Changing a minibinder against a haloacid dehalogenase

The target was a protein from the Patescibacteria group, annotated as a haloacid dehalogenase. Its binding site comprised a helical stretch from the middle of the chain, a helix near the C-terminus, and the tail that followed it. The binder was an 86-residue protein with three helices. All structures and outcomes here were computed, and none was tested by experiment.

Target sequence: MKRPRVFAQIQKKYQAQSQARRELIARSNEALSKSKRAIFSLHRNDLKEAAEHLAHAAKQFDSVEKTIRVIPELKEEGSYHAALEEYAEARLFEGYLTTKKIVTLESRANEPSVYLAGLCDATGEMVRYATRQVTLGHPEVVSEVQDVVAMIIEFLLDLDLTGYLRNKFDQAKKNLSHLEQMTYDLAIRRRDGI

Starting binder sequence: MTREEKIRYIERAYKRFLRRMRRELRRRRRRRSDSDDGSSSDSTRRFIRRARRTANALKILLYFIKRADPEDFEWYADEFLAALNQ

The binder's second helix lay across both target helices, between Val127 and Thr135 on one and His178 and Leu186 on the other. Its third helix faced the target's Arg128 and Arg132, while its first reached the target's terminal Ile194. Each candidate was made from the best design so far and compared with it.

The first candidate changed lysine 59 to histidine and glutamine 86 to arginine. Lys59 had rested against the target's Arg189, pairing like charges, and Gln86 had grazed the target's Thr135. Predicted affinity increased, and both mutations were kept. His59 lay against the target's Asp185 and Arg189, while Arg86 only brushed Thr135 and Leu136. Relief of charge repulsion may have helped, although the mutations were not tested separately.

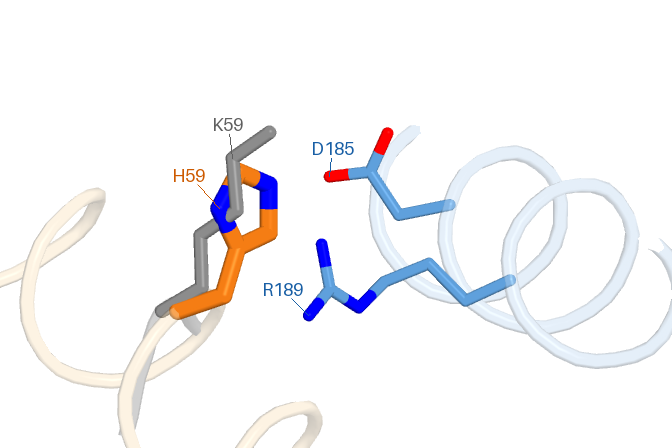
Lysine 59 to histidine beside Asp185 and Arg189, with the old side chain gray, the new one orange and target residues blue. Each close-up shows one of several predicted models, with close polar atoms joined by dashes; the text goes by what most predictions agree on, which may be fewer bonds.

Next came glutamate 79 to lysine, at a position that had formed a salt bridge with the target's Arg132. This candidate was predicted to bind worse and was dropped. It could not be placed reliably on the target, probably because an attraction had become a repulsion between positive charges.

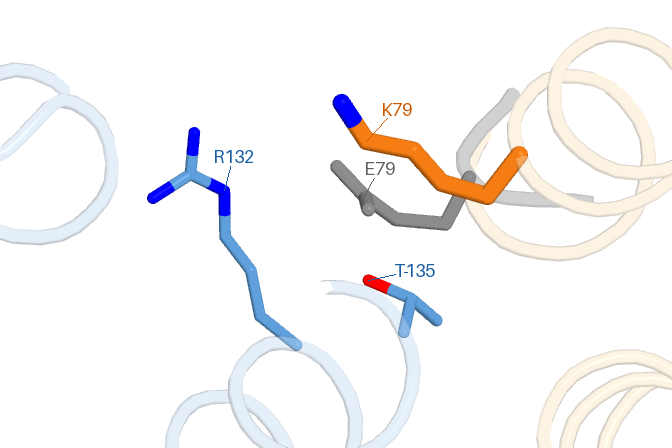
Glutamate 79 to lysine, with the target's Arg132 and Thr135.

Isoleucine 60 to methionine was paired with alanine 83 to glycine. Ile60 had sat against the target's Met182 and Leu186, and Ala83 against Thr135. The result was a predicted loss, with no dependable model of the complex. Methionine might have fitted the hydrophobic patch less well, or glycine might have loosened the third helix.

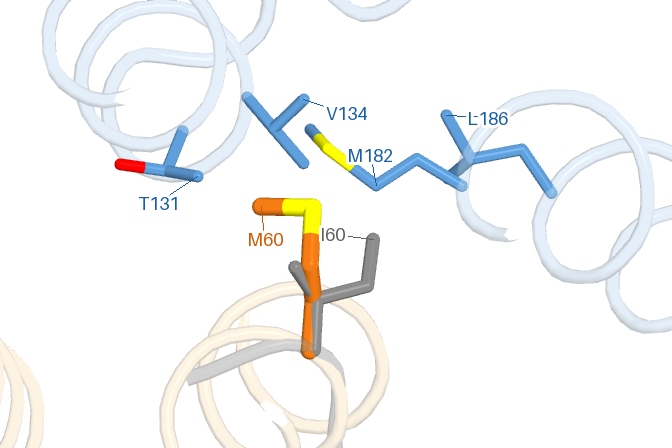
Isoleucine 60 to methionine among the target's Thr131, Val134, Met182 and Leu186.

Another candidate combined phenylalanine 64 to tyrosine with tryptophan 75 to glutamine. Phe64 had nestled among the target's Val127, Thr131, His178 and Met182, and Trp75 had lain along Arg128. Predicted affinity fell sharply, and the binding arrangement was uncertain. Burying a hydroxyl can be costly, as can taking an aromatic ring away from an arginine, so either mutation could have been responsible.

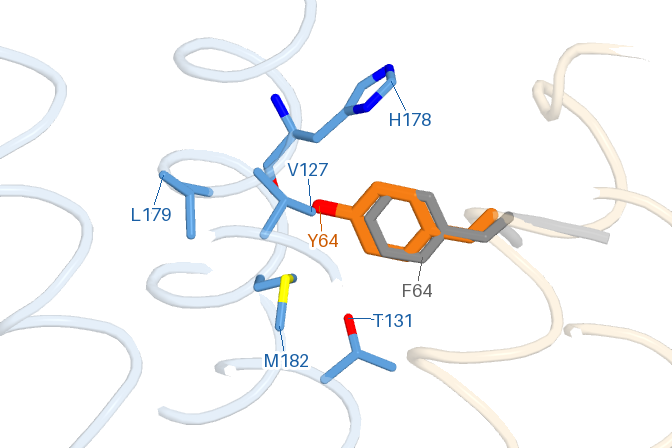
Phenylalanine 64 to tyrosine, with the target's Val127, Thr131, His178, Leu179 and Met182.

Leucine 61 to isoleucine and alanine 83 to asparagine altered residues that both leaned on the target's Thr135. The candidate was expected to be a much weaker binder, and it had no trustworthy position on the target. Both replacements favor helices less than the originals, and either could have spoiled the fit around that threonine.

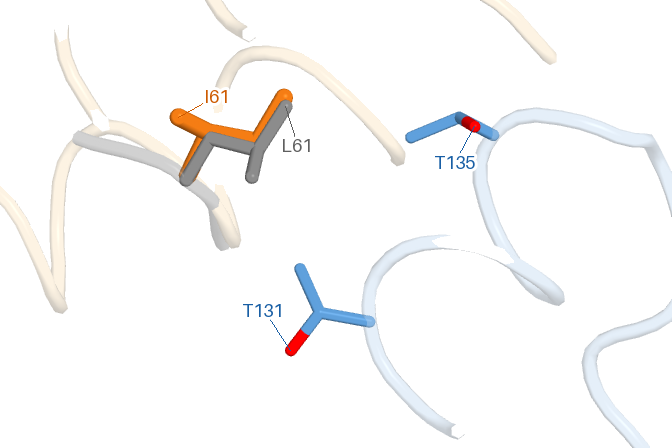
Leucine 61 to isoleucine near the target's Thr131 and Thr135.

Isoleucine 60 to valine was tried alone, shortening the side chain that met the target's Met182 and Leu186. Predicted affinity was essentially unchanged, so isoleucine stayed. Val60 preserved those contacts and also touched the target's Thr131, while the binder's Phe64 lost touch with that residue. The patch apparently tolerated a smaller branched hydrophobic side chain.

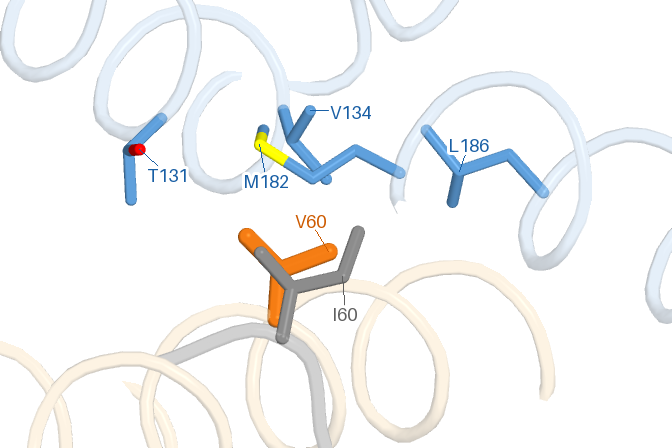
Isoleucine 60 to valine, with the target's Thr131, Val134, Met182 and Leu186.

Phenylalanine 64 to valine then came with tyrosine 76 to glutamate. Phe64 had spanned the target helices, from Val127 to Met182, and Tyr76 had covered the target's Arg128 and Thr131. A large predicted loss followed, without a reliable bound structure. Removing both rings probably left too little surface to pack with, even though glutamate could in principle pair with arginine.

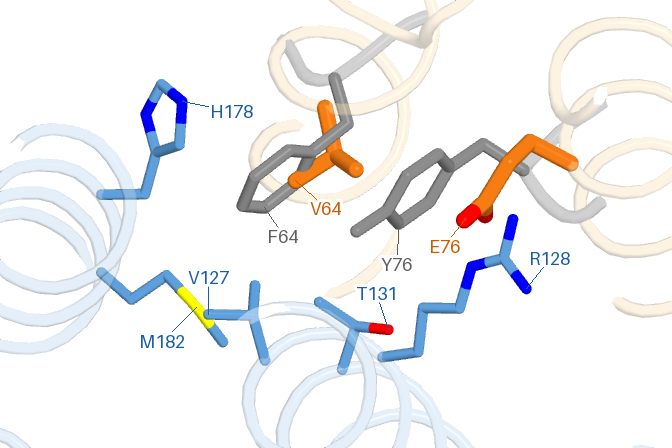
Phenylalanine 64 to valine and tyrosine 76 to glutamate, laid onto the earlier design's pose, with the target's Val127, Arg128, Thr131, His178 and Met182.

The next pair was alanine 55 to glutamate and leucine 61 to alanine. Ala55 had skimmed the target's Arg189 and Ile194, while Leu61 had pressed on Thr135. This candidate was predicted to bind far worse, and its placement was unresolved. Trimming the leucine may have left a gap, though the new charge near the target's tail could also have mattered.

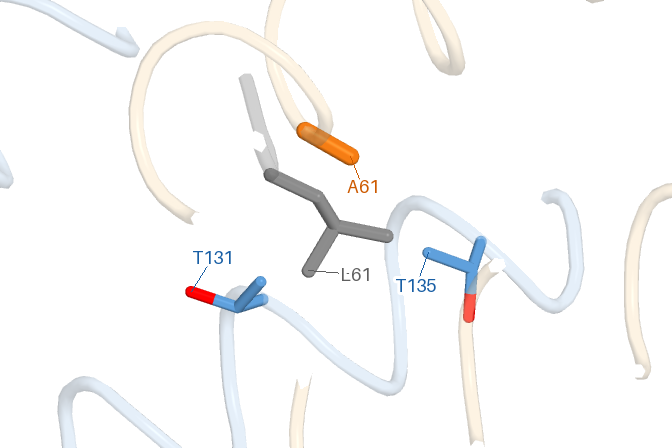
Leucine 61 to alanine beside the target's Thr131 and Thr135.

Aspartate 72 to lysine reversed the charge of a residue that had formed a salt bridge with the target's Arg128. Predicted affinity rose, and the mutation was carried forward. Lys72 lay along Arg128, and the binder's Trp75 gained contact with the target's Arg132. Better packing may have outweighed the lost bridge, but these contacts did not fully explain the result.

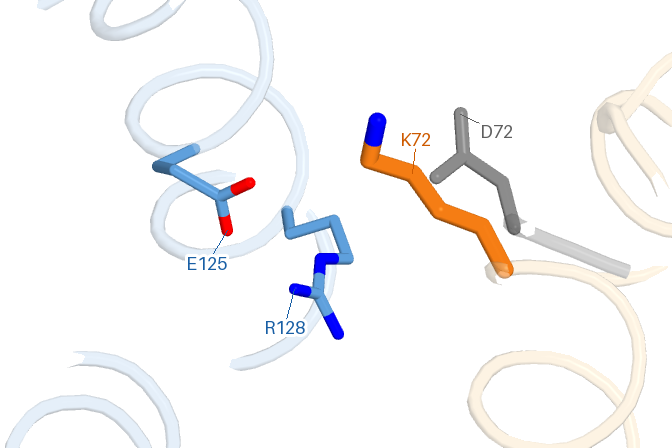
Aspartate 72 to lysine, with the target's Glu125 and Arg128.

Tyrosine 14 to lysine was combined with alanine 83 to glutamate. Tyr14 had only grazed the target's Arg189, and Ala83 had no consistent target contact in this design. Predicted affinity decreased steeply. Lys14 made no lasting contact, and Glu83 just reached the target's Thr135. Elsewhere, the binder's Asn56 and His59 lost hydrogen bonds to the target's Arg189 and Asp185, respectively. The damage may therefore have been indirect, perhaps through altered packing of the binder's helices.

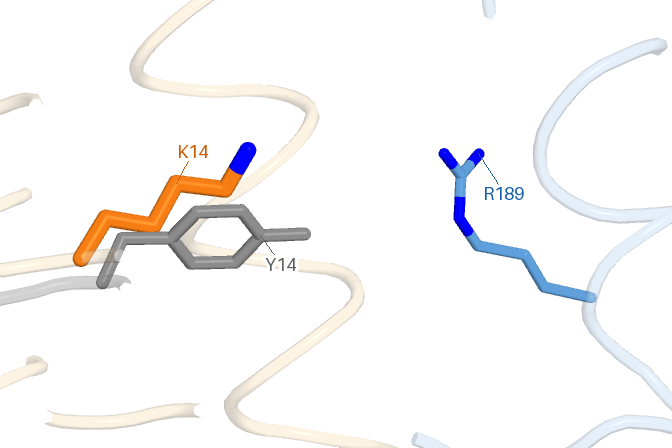
Tyrosine 14 to lysine near the target's Arg189.

Alanine 55 to arginine arrived with aspartate 69 to proline. The backbone of Ala55 had been hydrogen-bonded to the target's Arg189, while Asp69 sat in a loop with no regular target contact. The pair brought a predicted gain and entered the best design so far. Arg55 hydrogen-bonded to the backbone of the target's Arg190 and Asp192 and lay against Arg190 and Ile194. Its reach may have helped secure the tail. Pro69 still made no steady contact, but could have contributed by stiffening the loop.

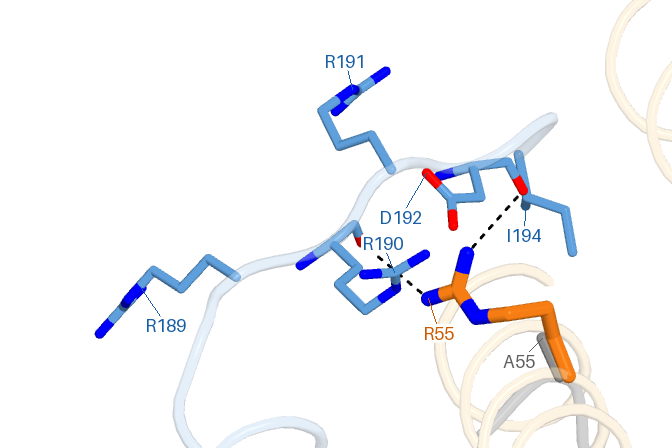
Alanine 55 to arginine, with the target's Arg189, Arg190, Arg191, Asp192 and Ile194.

A further candidate changed arginine 22 to leucine and arginine 86 to glutamate. Arg22 had touched the target's Gly193, and Arg86 had been close to the like charge of Arg132. It was expected to be a far weaker binder, and no convincing complex emerged. Removing an apparent repulsion was not enough, possibly because leucine suited the tail's exposed backbone poorly.

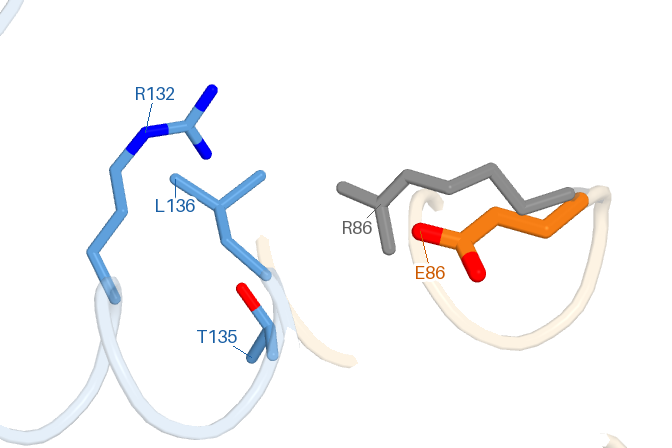
Arginine 86 to glutamate, with the target's Arg132, Thr135 and Leu136.

Arginine 22 to leucine appeared again, now with arginine 55 to glutamate. Arg22 had met the target's Gly193, and Arg55 had bonded to the backbone of Arg190 and Asp192. Predicted affinity fell a long way, leaving the binder's position in doubt. Glutamate cannot donate hydrogen bonds to backbone carbonyls as arginine can. The repeated Leu22 was also a suspect, but was never tested alone.

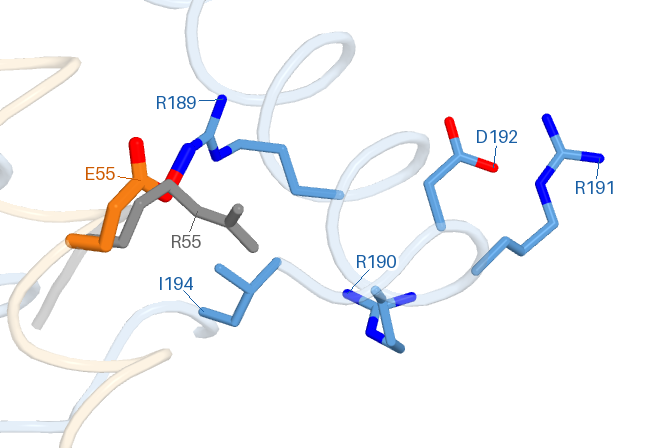
Arginine 55 to glutamate, with the target's tail residues Arg189 to Asp192 and Ile194.

Arginine 52 to glutamine was paired with phenylalanine 64 to methionine. Arg52 had bonded to the backbone of the target's Ile194 but lay against the positive Arg191, while Phe64 contacted Val127, His178 and Met182. The candidate was predicted to bind better, and both mutations were retained. Gln52 hydrogen-bonded to the backbone of the target's Arg190, Arg191 and Gly193, and Met64 kept the ring's partners. The binder's Arg22 and Leu25 now met Ile194, which Arg55 released. A neutral amide plausibly held the tail without repulsion, while flexible methionine supplied enough hydrophobic bulk.

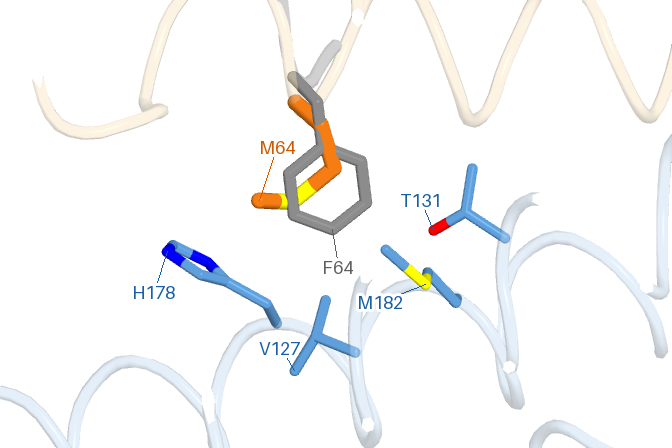
Phenylalanine 64 to methionine among the target's Val127, Thr131, His178 and Met182.

Threonine 44 to alanine came with alanine 57 to glycine. Thr44 had no persistent target contact, whereas Ala57 fitted against the target's Val134 and Thr135. There was a large predicted loss, and the complex could not be modelled with confidence. Glycine seemed the likelier cause, since it removed a packing methyl group and tends to destabilize helices, but it was not isolated.

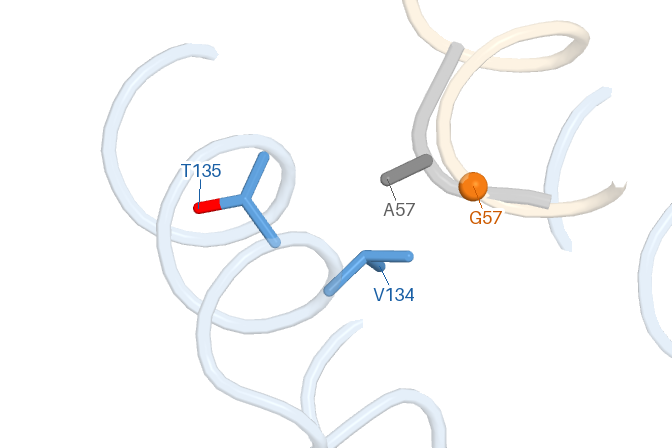
Alanine 57 to glycine, laid onto the earlier design's pose, with the target's Val134 and Thr135.

Leucine 25 to phenylalanine was tried with tyrosine 63 to phenylalanine. Leu25 had rested on the target's Ile194, and Tyr63 had lain against His178 and Gln181, hydrogen-bonding to the histidine. Predicted affinity decreased. Phe63 kept that packing and reached Met182 but lacked the hydrogen bond. Phe25 lost steady contact with the target, and the binder's Arg22, Phe47 and Ala51 stopped packing against Ile194. Either the missing hydroxyl or the disturbed tail could have accounted for the result.

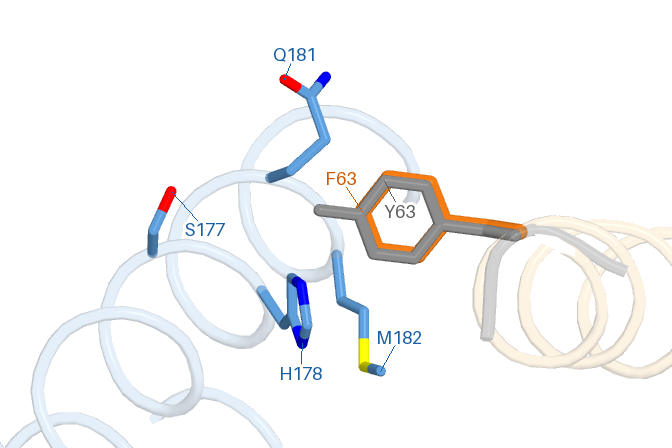
Tyrosine 63 to phenylalanine, with the target's Ser177, His178, Gln181 and Met182.

Arginine 53 to leucine accompanied a return of isoleucine 60 to valine. Arg53 had brushed the target's Gly137, and Ile60 now contacted Val134, Met182 and Leu186. The candidate was predicted to bind much worse and lacked a credible bound arrangement. Valine's earlier neutrality pointed toward Leu53, although the surrounding design had since changed. Arg53's slight contact offered little explanation.

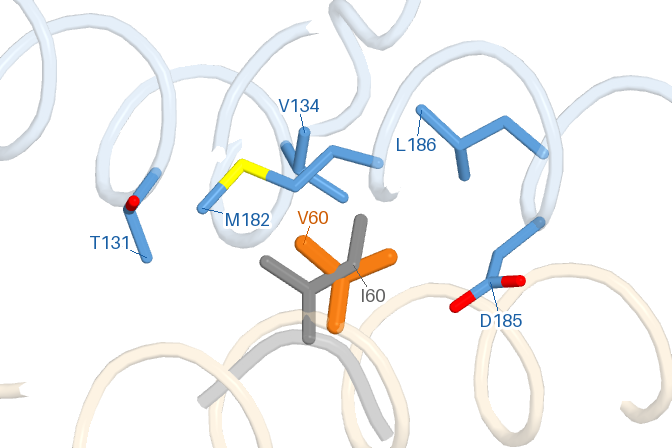
Isoleucine 60 to valine, laid onto the earlier design's pose, with the target's Thr131, Val134, Met182, Asp185 and Leu186.

Glutamine 52 to arginine was combined with tryptophan 75 to phenylalanine. Gln52 had bonded along the backbone of the target's tail, and Trp75 had covered Arg128 and Arg132. Predicted affinity fell. Arg52 bonded only to the backbone of Ile194, with which the binder's Arg22 lost contact, and Phe75 reached Arg128 but not Arg132. Both the altered hold on the tail and the smaller ring may have contributed.

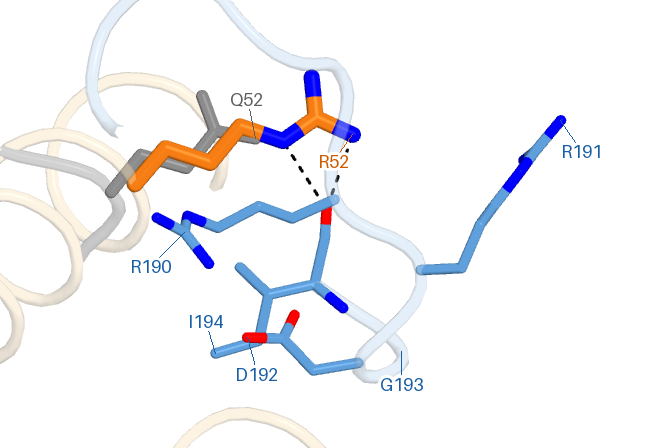
Glutamine 52 to arginine, with the target's tail from Arg190 to Ile194.

The best design overall was the candidate that introduced Gln52 and Met64, having inherited Arg55, His59, Pro69, Lys72 and Arg86. It had a confidently modelled interface and was expected to be a much stronger binder than the starting design.

Final binder sequence: MTREEKIRYIERAYKRFLRRMRRELRRRRRRRSDSDDGSSSDSTRRFIRRAQRTRNALHILLYMIKRAPPEKFEWYADEFLAALNR

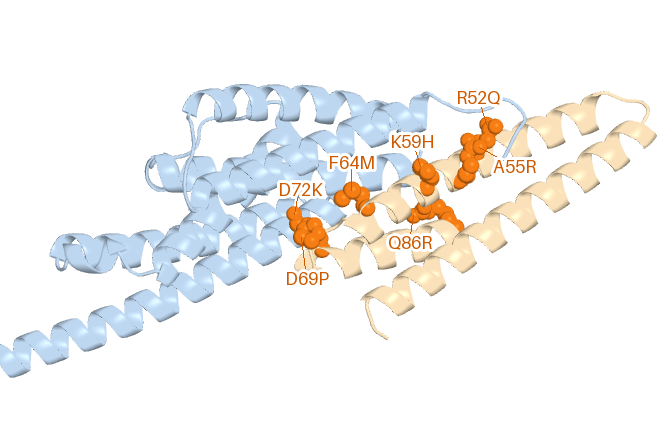
The final complex, with the target pale blue, the binder pale orange and side chains that differ from the start shown as orange spheres.

Against this target, the predictions favored a hydrophobic center on the binder's second helix. Ala57 and Leu61 fitted around the target's Thr135, Ile60 met Val134, Met182 and Leu186, and Met64 lay among Val127, His178 and Met182. Beside them, the binder's Tyr63 and His59 supplied hydrogen bonds to the target's His178 and Asp185.

On the third helix, the predictions favored the large aromatics Trp75 and Tyr76 against the target's Arg128, and an acidic residue at 79 facing Arg132. Lysine was preferred to aspartate at 72, and in the final model it formed a salt bridge with the target's Glu125. The target's tail was best served by hydrogen bonds to its backbone, from Gln52 and Arg22, and by the binder's Met21, Leu25, Phe47 and Ala51 around Ile194. Arg55 arrived with a predicted gain but was not among the final model's main contacts.

The clearest thing to avoid was lysine at binder position 79. The predictions also disfavored candidates with glycine in the contacting helices, much smaller side chains at 61 or 64, polar replacements for the aromatics at 75 and 76, glutamate at 55, or leucine at 22 or 53. Those warnings came from paired mutations, so the blame for any single one remained an inference.